# Shaping a nanobody against an ASCH domain

The target, an ASCH domain-containing protein from Rhodobacterales: MATLHLPLKGVYFDQIKSGEKVEEYRLATPFWVKRIEGREYDGIELAKGYPPKGDTSRRITRQWRGYRKTTITHPHFGPDPVEVYAIRVNP

The starting nanobody: QVQLQESGGGLVQPGGSLRLSCAASGSDVHMDIMGWYRQAPGKQRELVAAIYDGGYTKYADSVKGRFTISRDNAKNTVYLQMNSLKPEDTAVYYCTALNLGARKYYWGQGTQVTVSS

The site spans target strands bearing Y25, L27 and V84, helical residues P30 to W32, and the P75 to D80 loop. Initially, binder L100 lies against the strands, binder Y52 and Y56 meet target T29, and the framework touches the loop. Numbering is sequential along each chain.

All structures and rankings here come from prediction, with nothing measured. Each mutant is built from the template, the best design so far.

## CDR3 and the rim of the site

What do H30->S in CDR1 and G101->N, A102->E and Y105->F in CDR3 achieve? The mutant ranks better and becomes the template. Binder S30 makes a backbone hydrogen bond to target K9, while N101 rests on target Y12 and bonds to K21. Binder F105 trades target V82 for F77, and position 102 still only grazes target Y12. The new polar links may help, though none is isolated.

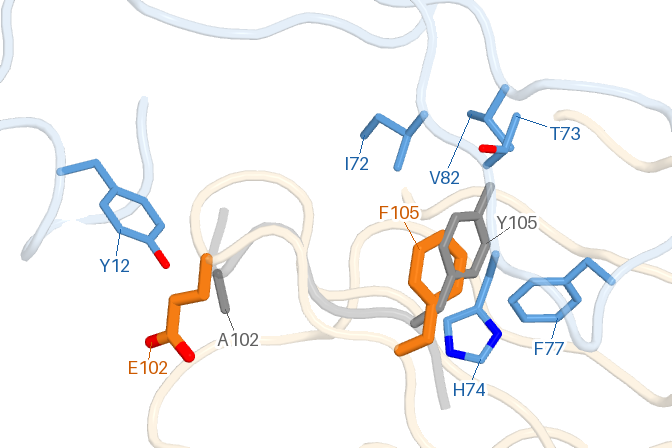
Y105->F and A102->E, old side chains gray and new orange, with target Y12, H74 and F77 in blue. Here and below, any dashes link polar atoms that lie close in one sampled model; the text counts only contacts that most of the models share.

How does M31->Q in CDR1 fare with R103->V in CDR3? It underperforms in silico. Binder Q31 reaches target P7, L8 and Y50, but V103 gives up arginine's contact with target I72. The nanobody shifts, losing its backbone bond to target K9.

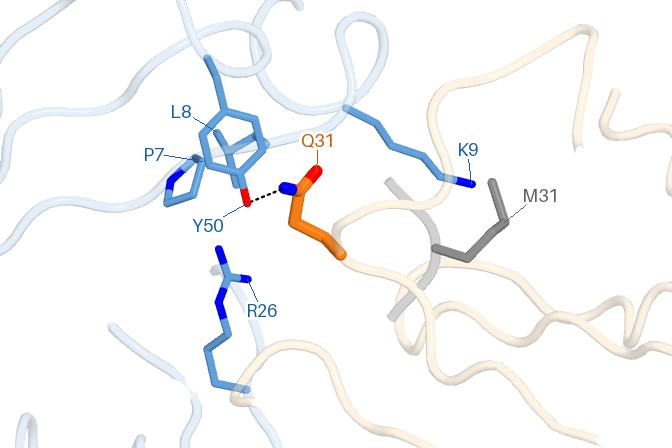
M31->Q near target P7, L8 and Y50, with the old binder laid onto the new pose.

What about I33->M in CDR1 with G54->Y in CDR2? The pair brings a predicted gain and is kept. Where glycine had no lasting contact, tyrosine meets target F31 and W32. This aromatic packing plausibly outweighs the loosening of position 33 from target L27 and V82.

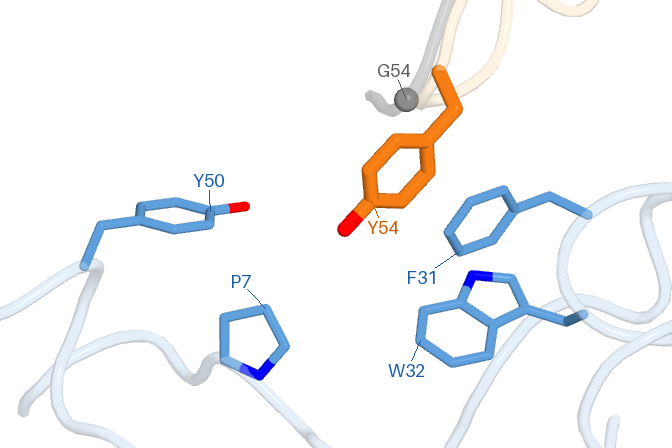
G54->Y beside target F31 and W32.

Where do V29->I in CDR1 and R103->G lead? This mutant comes out ahead in the prediction and is the new template. Neither residue at 29 engages the target steadily. Glycine forfeits contacts with target T71 and I72 but removes a positive charge near target R68, possibly easing repulsion. Valine also removed that charge in a losing mutant, so flexibility or the accompanying changes may matter. The nanobody resettles, with framework Y37 bonding to target D80.

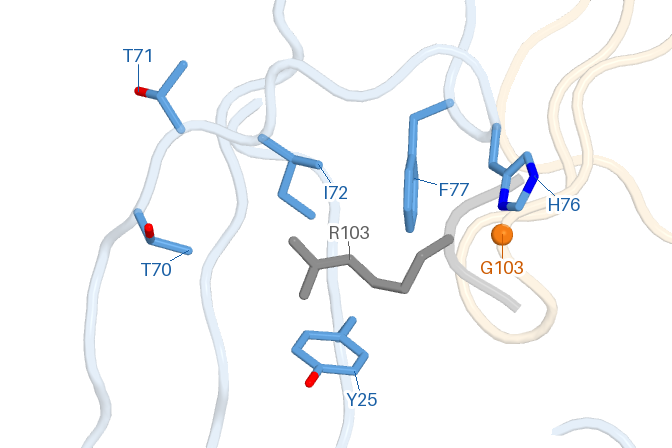
R103->G amid target T71, I72, H76 and F77.

## The target's H76 loop and W32 helix

What follows from S30->G, Y52->S, L98->Y and F105->R, spread over all three CDRs? A large predicted loss. The smaller residues largely let go of target K9, L27 and T29. In a shifted pose, binder Y98 leaves target L27 and F77 for I72, H74 and H76, while R105 bonds to target H74 but lacks phenylalanine's backbone pairing with H76.

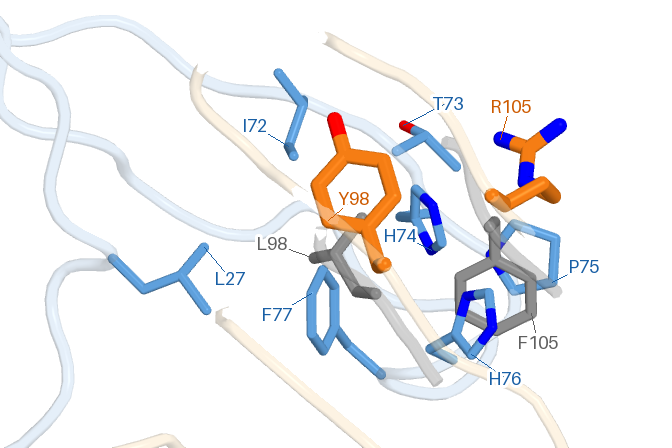
F105->R and L98->Y near target L27, H74, H76 and F77.

How do Y54->R and F105->L compare with the template? They rank far worse. Arginine retains target F31 but not W32. As the binder moves, leucine keeps target F77 but loses G78, P79 and the H76 backbone bond. Flat rings may suit both surfaces better.

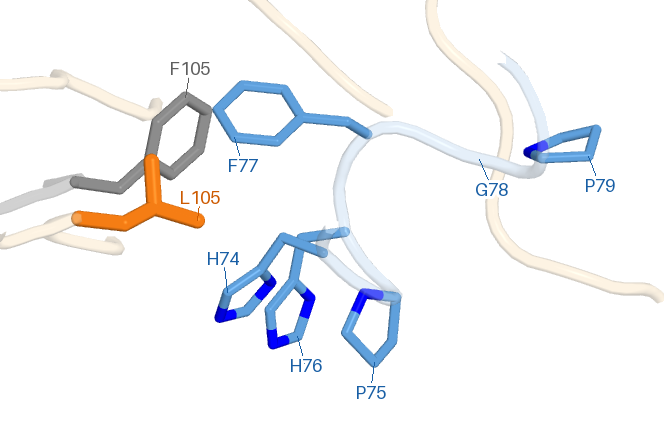
F105->L along target H74 to P79.

What happens with Y54->W plus CDR3's N101->L and K104->N? The mutant underperforms heavily in silico. In the template, these positions respectively meet target F31 and W32, Y12 and K21, and the H76 backbone. No reliable arrangement emerges for the mutant, so contacts cannot identify the cause.

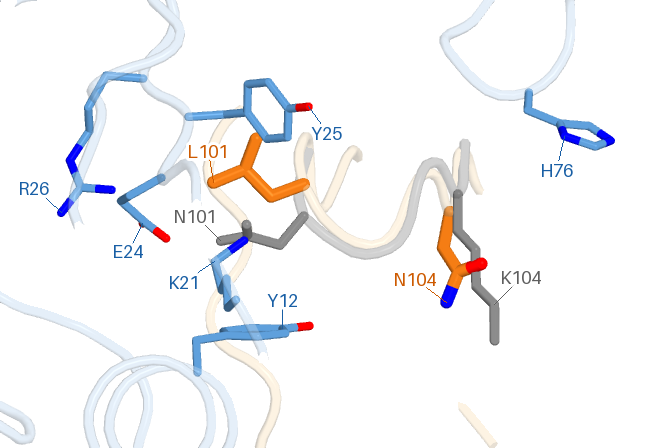
N101->L and K104->N laid onto the earlier pose, near target Y12, K21 and H76.

And M31->L, D53->E and N99->S, one in each CDR? Together they outperform the template in silico and replace it. Glutamate, one carbon longer than aspartate, gains a hydrogen bond to target W32. That is the likeliest contributor, since position 31 stays unengaged and 99 still only brushes target Y12.

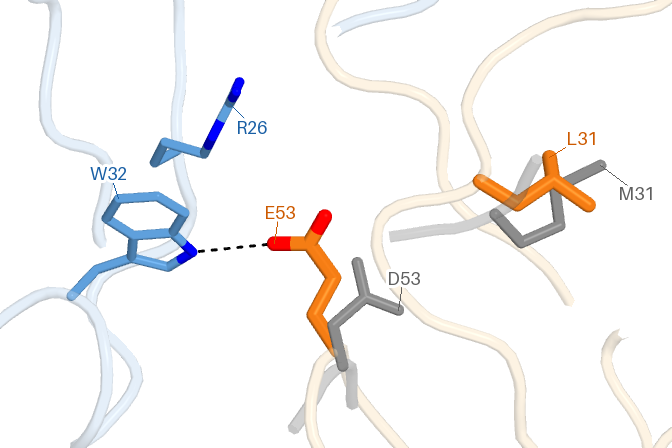
D53->E and M31->L with target R26 and W32.

What comes of K104->I and F105->W? The mutant ranks worse. Position 104 gives up only a faint touch on target H76. The bulkier tryptophan meets target H74 and P79 but loses F77, G78 and the H76 backbone pairing, suggesting that an aromatic ring must also be of suitable size.

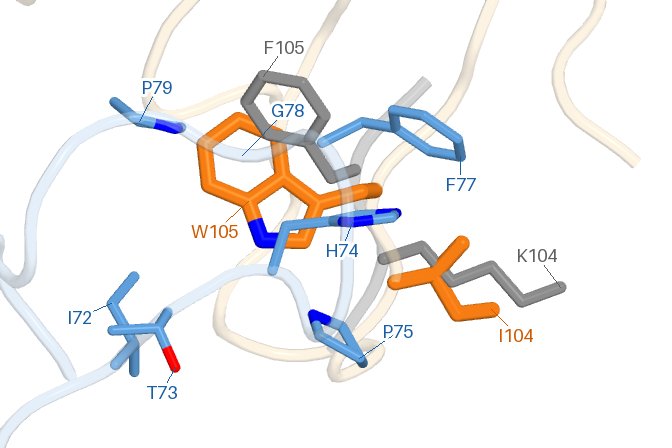
F105->W and K104->I near target H74, F77 and P79.

## The strands around target L27

How does L100->Y fare with G103->R? It falls behind in the prediction. Arginine rests on target F77, which glycine only skimmed. Tyrosine keeps target Y25, F77 and V84 but exchanges R26 and L27 for I72, so branched leucine may fit these strands more closely.

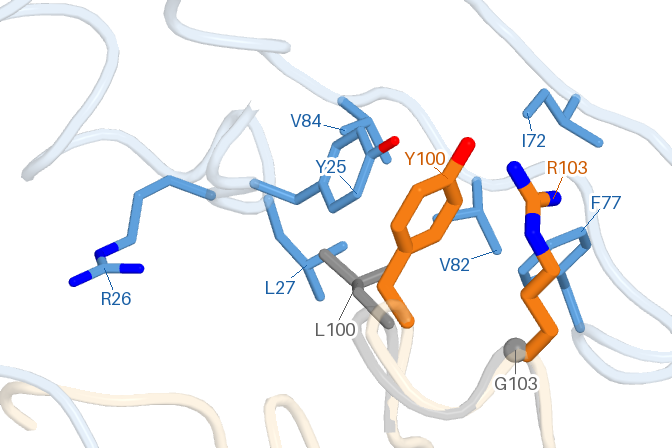
L100->Y and G103->R among target Y25, L27, I72 and F77.

What do Y54->R, L98->Y and L100->N produce? The predicted loss is large, and the pose moves. Binder R54 again misses target W32, and Y98 drops target F77. Binder N100 pairs with the backbone of target Y25 but abandons L27, F77 and V84, probably a poor exchange on a hydrophobic surface.

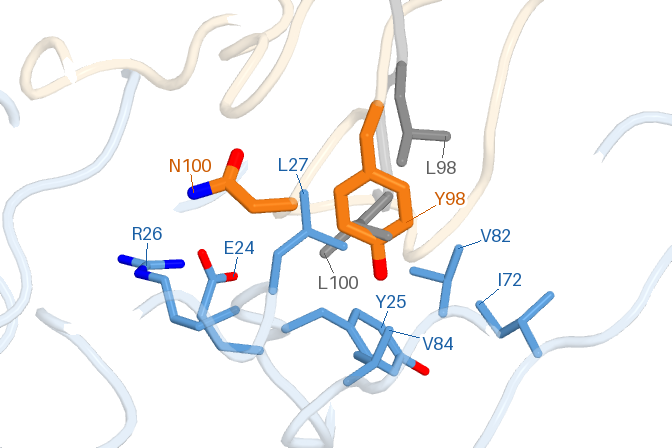
L100->N and L98->Y facing target Y25, R26, L27 and V84.

What about D32->I in CDR1 with Y52->H? This mutant ranks far worse. Both original residues lie against target L27, and the tyrosine also meets T29. The mutant cannot be placed with confidence, leaving the reason open.

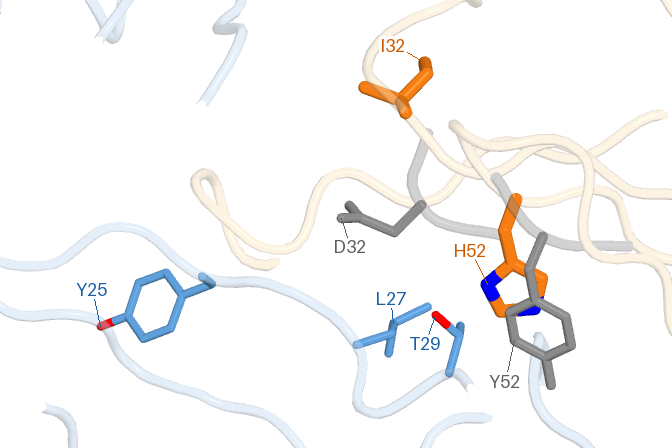
Y52->H and D32->I beside target Y25, L27 and T29.

How do Y52->F, Y54->F and L98->F perform? They come out far behind in the prediction. The CDR2 rings keep their partners without their hydroxyls, while binder F98 swaps target L27 for I72 and framework Y37 loses target P79 and D80. Bulk at 98 is a suspect, consistent with both Y98 mutants, but it is never tested alone.

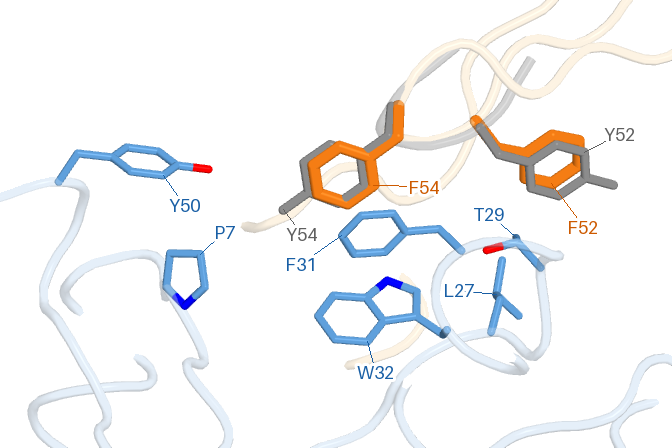
Y54->F and Y52->F against target L27, T29, F31 and W32.

## The edges at target K9, K21 and P30

What is the effect of D28->N in CDR1 with N101->R? A steep predicted loss. Neutralizing binder D28 removes its salt bridge to target K9. Arginine bonds to target Y12 but forfeits asparagine's bonds to K21 and E24. Either polar disruption could be responsible.

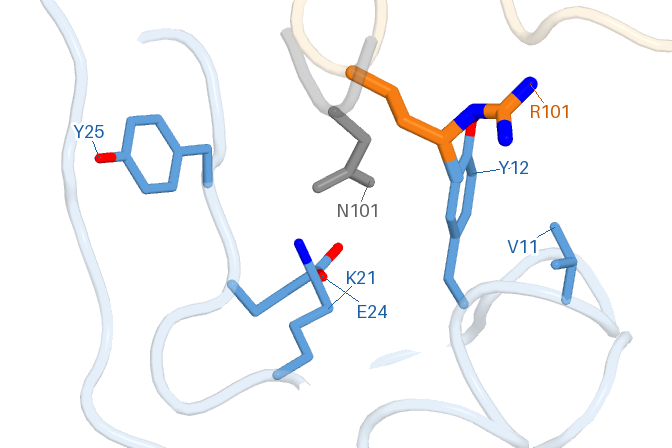
N101->R near target Y12, K21 and E24.

Where do S30->H, CDR2's Y56->H and G103->A land? They underperform in silico. Binder H30 and A103 press more closely on target K9 and F77, respectively, but H56 keeps only target P30, losing T29. Hydrogen bonds to target W32 and E24 also vanish, perhaps outweighing the added packing.

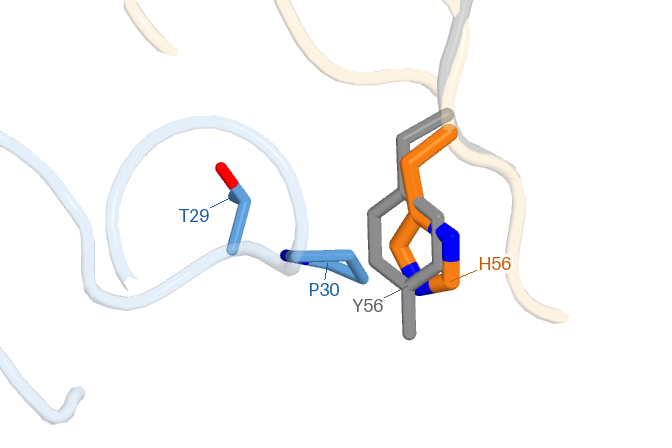
Y56->H beside target T29 and P30.

What results from I29->D, S30->W, L100->R and N101->I? The mutant ranks far worse, with no dependable pose. The old CDR1 residues only brushed target K9 and Y12. Putting a charge at leucine's largely hydrophobic site and removing asparagine's bonding amide are plausible causes, but unconfirmed.

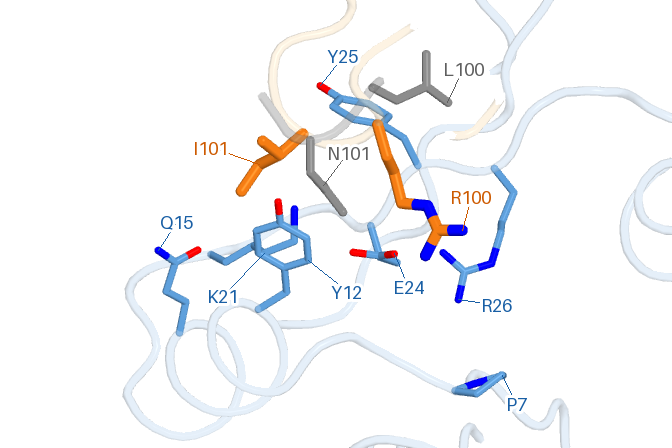
L100->R and N101->I with target Y12, K21, E24 and Y25.

How does D32->G fare with Y56->L? It trails far behind in the prediction. Glycine nearly releases target L27, and leucine holds target T29 but not P30, a proline that aromatic rings tend to suit. Binder L100 also loses target F77 and V84, suggesting that the disturbance spreads.

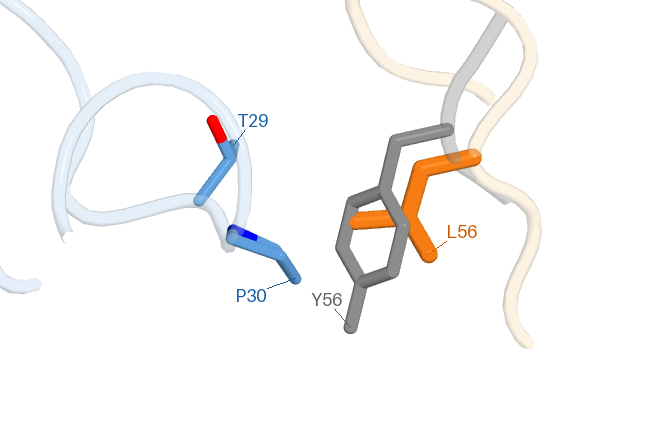
Y56->L next to target T29 and P30.

## The whole interface

The best design is the template established by M31->L, D53->E and N99->S. It also carries V29->I, H30->S, I33->M, G54->Y, G101->N, A102->E, R103->G and Y105->F. It ranks far better than the start, with a confidently predicted interface.

Its sequence: QVQLQESGGGLVQPGGSLRLSCAASGSDISLDMMGWYRQAPGKQRELVAAIYEYGYTKYADSVKGRFTISRDNAKNTVYLQMNSLKPEDTAVYYCTALSLNEGKFYWGQGTQVTVSS

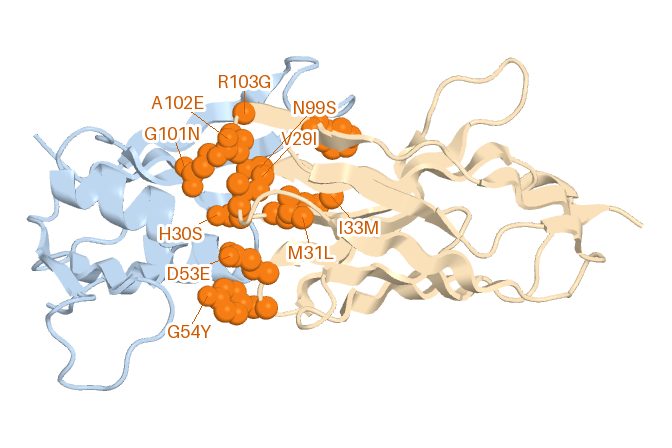
The final complex, target pale blue and binder pale orange, with side chains that differ from the start as orange spheres.

The predictions favor a hydrophobic center, with binder leucines at 98 and 100 against target L27 and F77. On one side, binder tyrosines at 52, 54 and 56 cover the target from L27 to W32. On the other, binder F105 pairs with the backbone of target H76, while framework Y37 and W107 meet target P79.

Around that center, they favor matched polar groups: binder D28 with target K9, Y37 with target D80, E53 with target W32, N101 with target K21 and E24, and E102 with target Y12. Binder D32 and a small G103 also appear worth keeping.

Because changes come in groups, advice on single positions is an inference. Within that limit, the predictions discourage aromatic bulk at 98, polar or larger residues at 100, long or greasy ones at 101, and replacing F105 or the CDR2 tyrosines.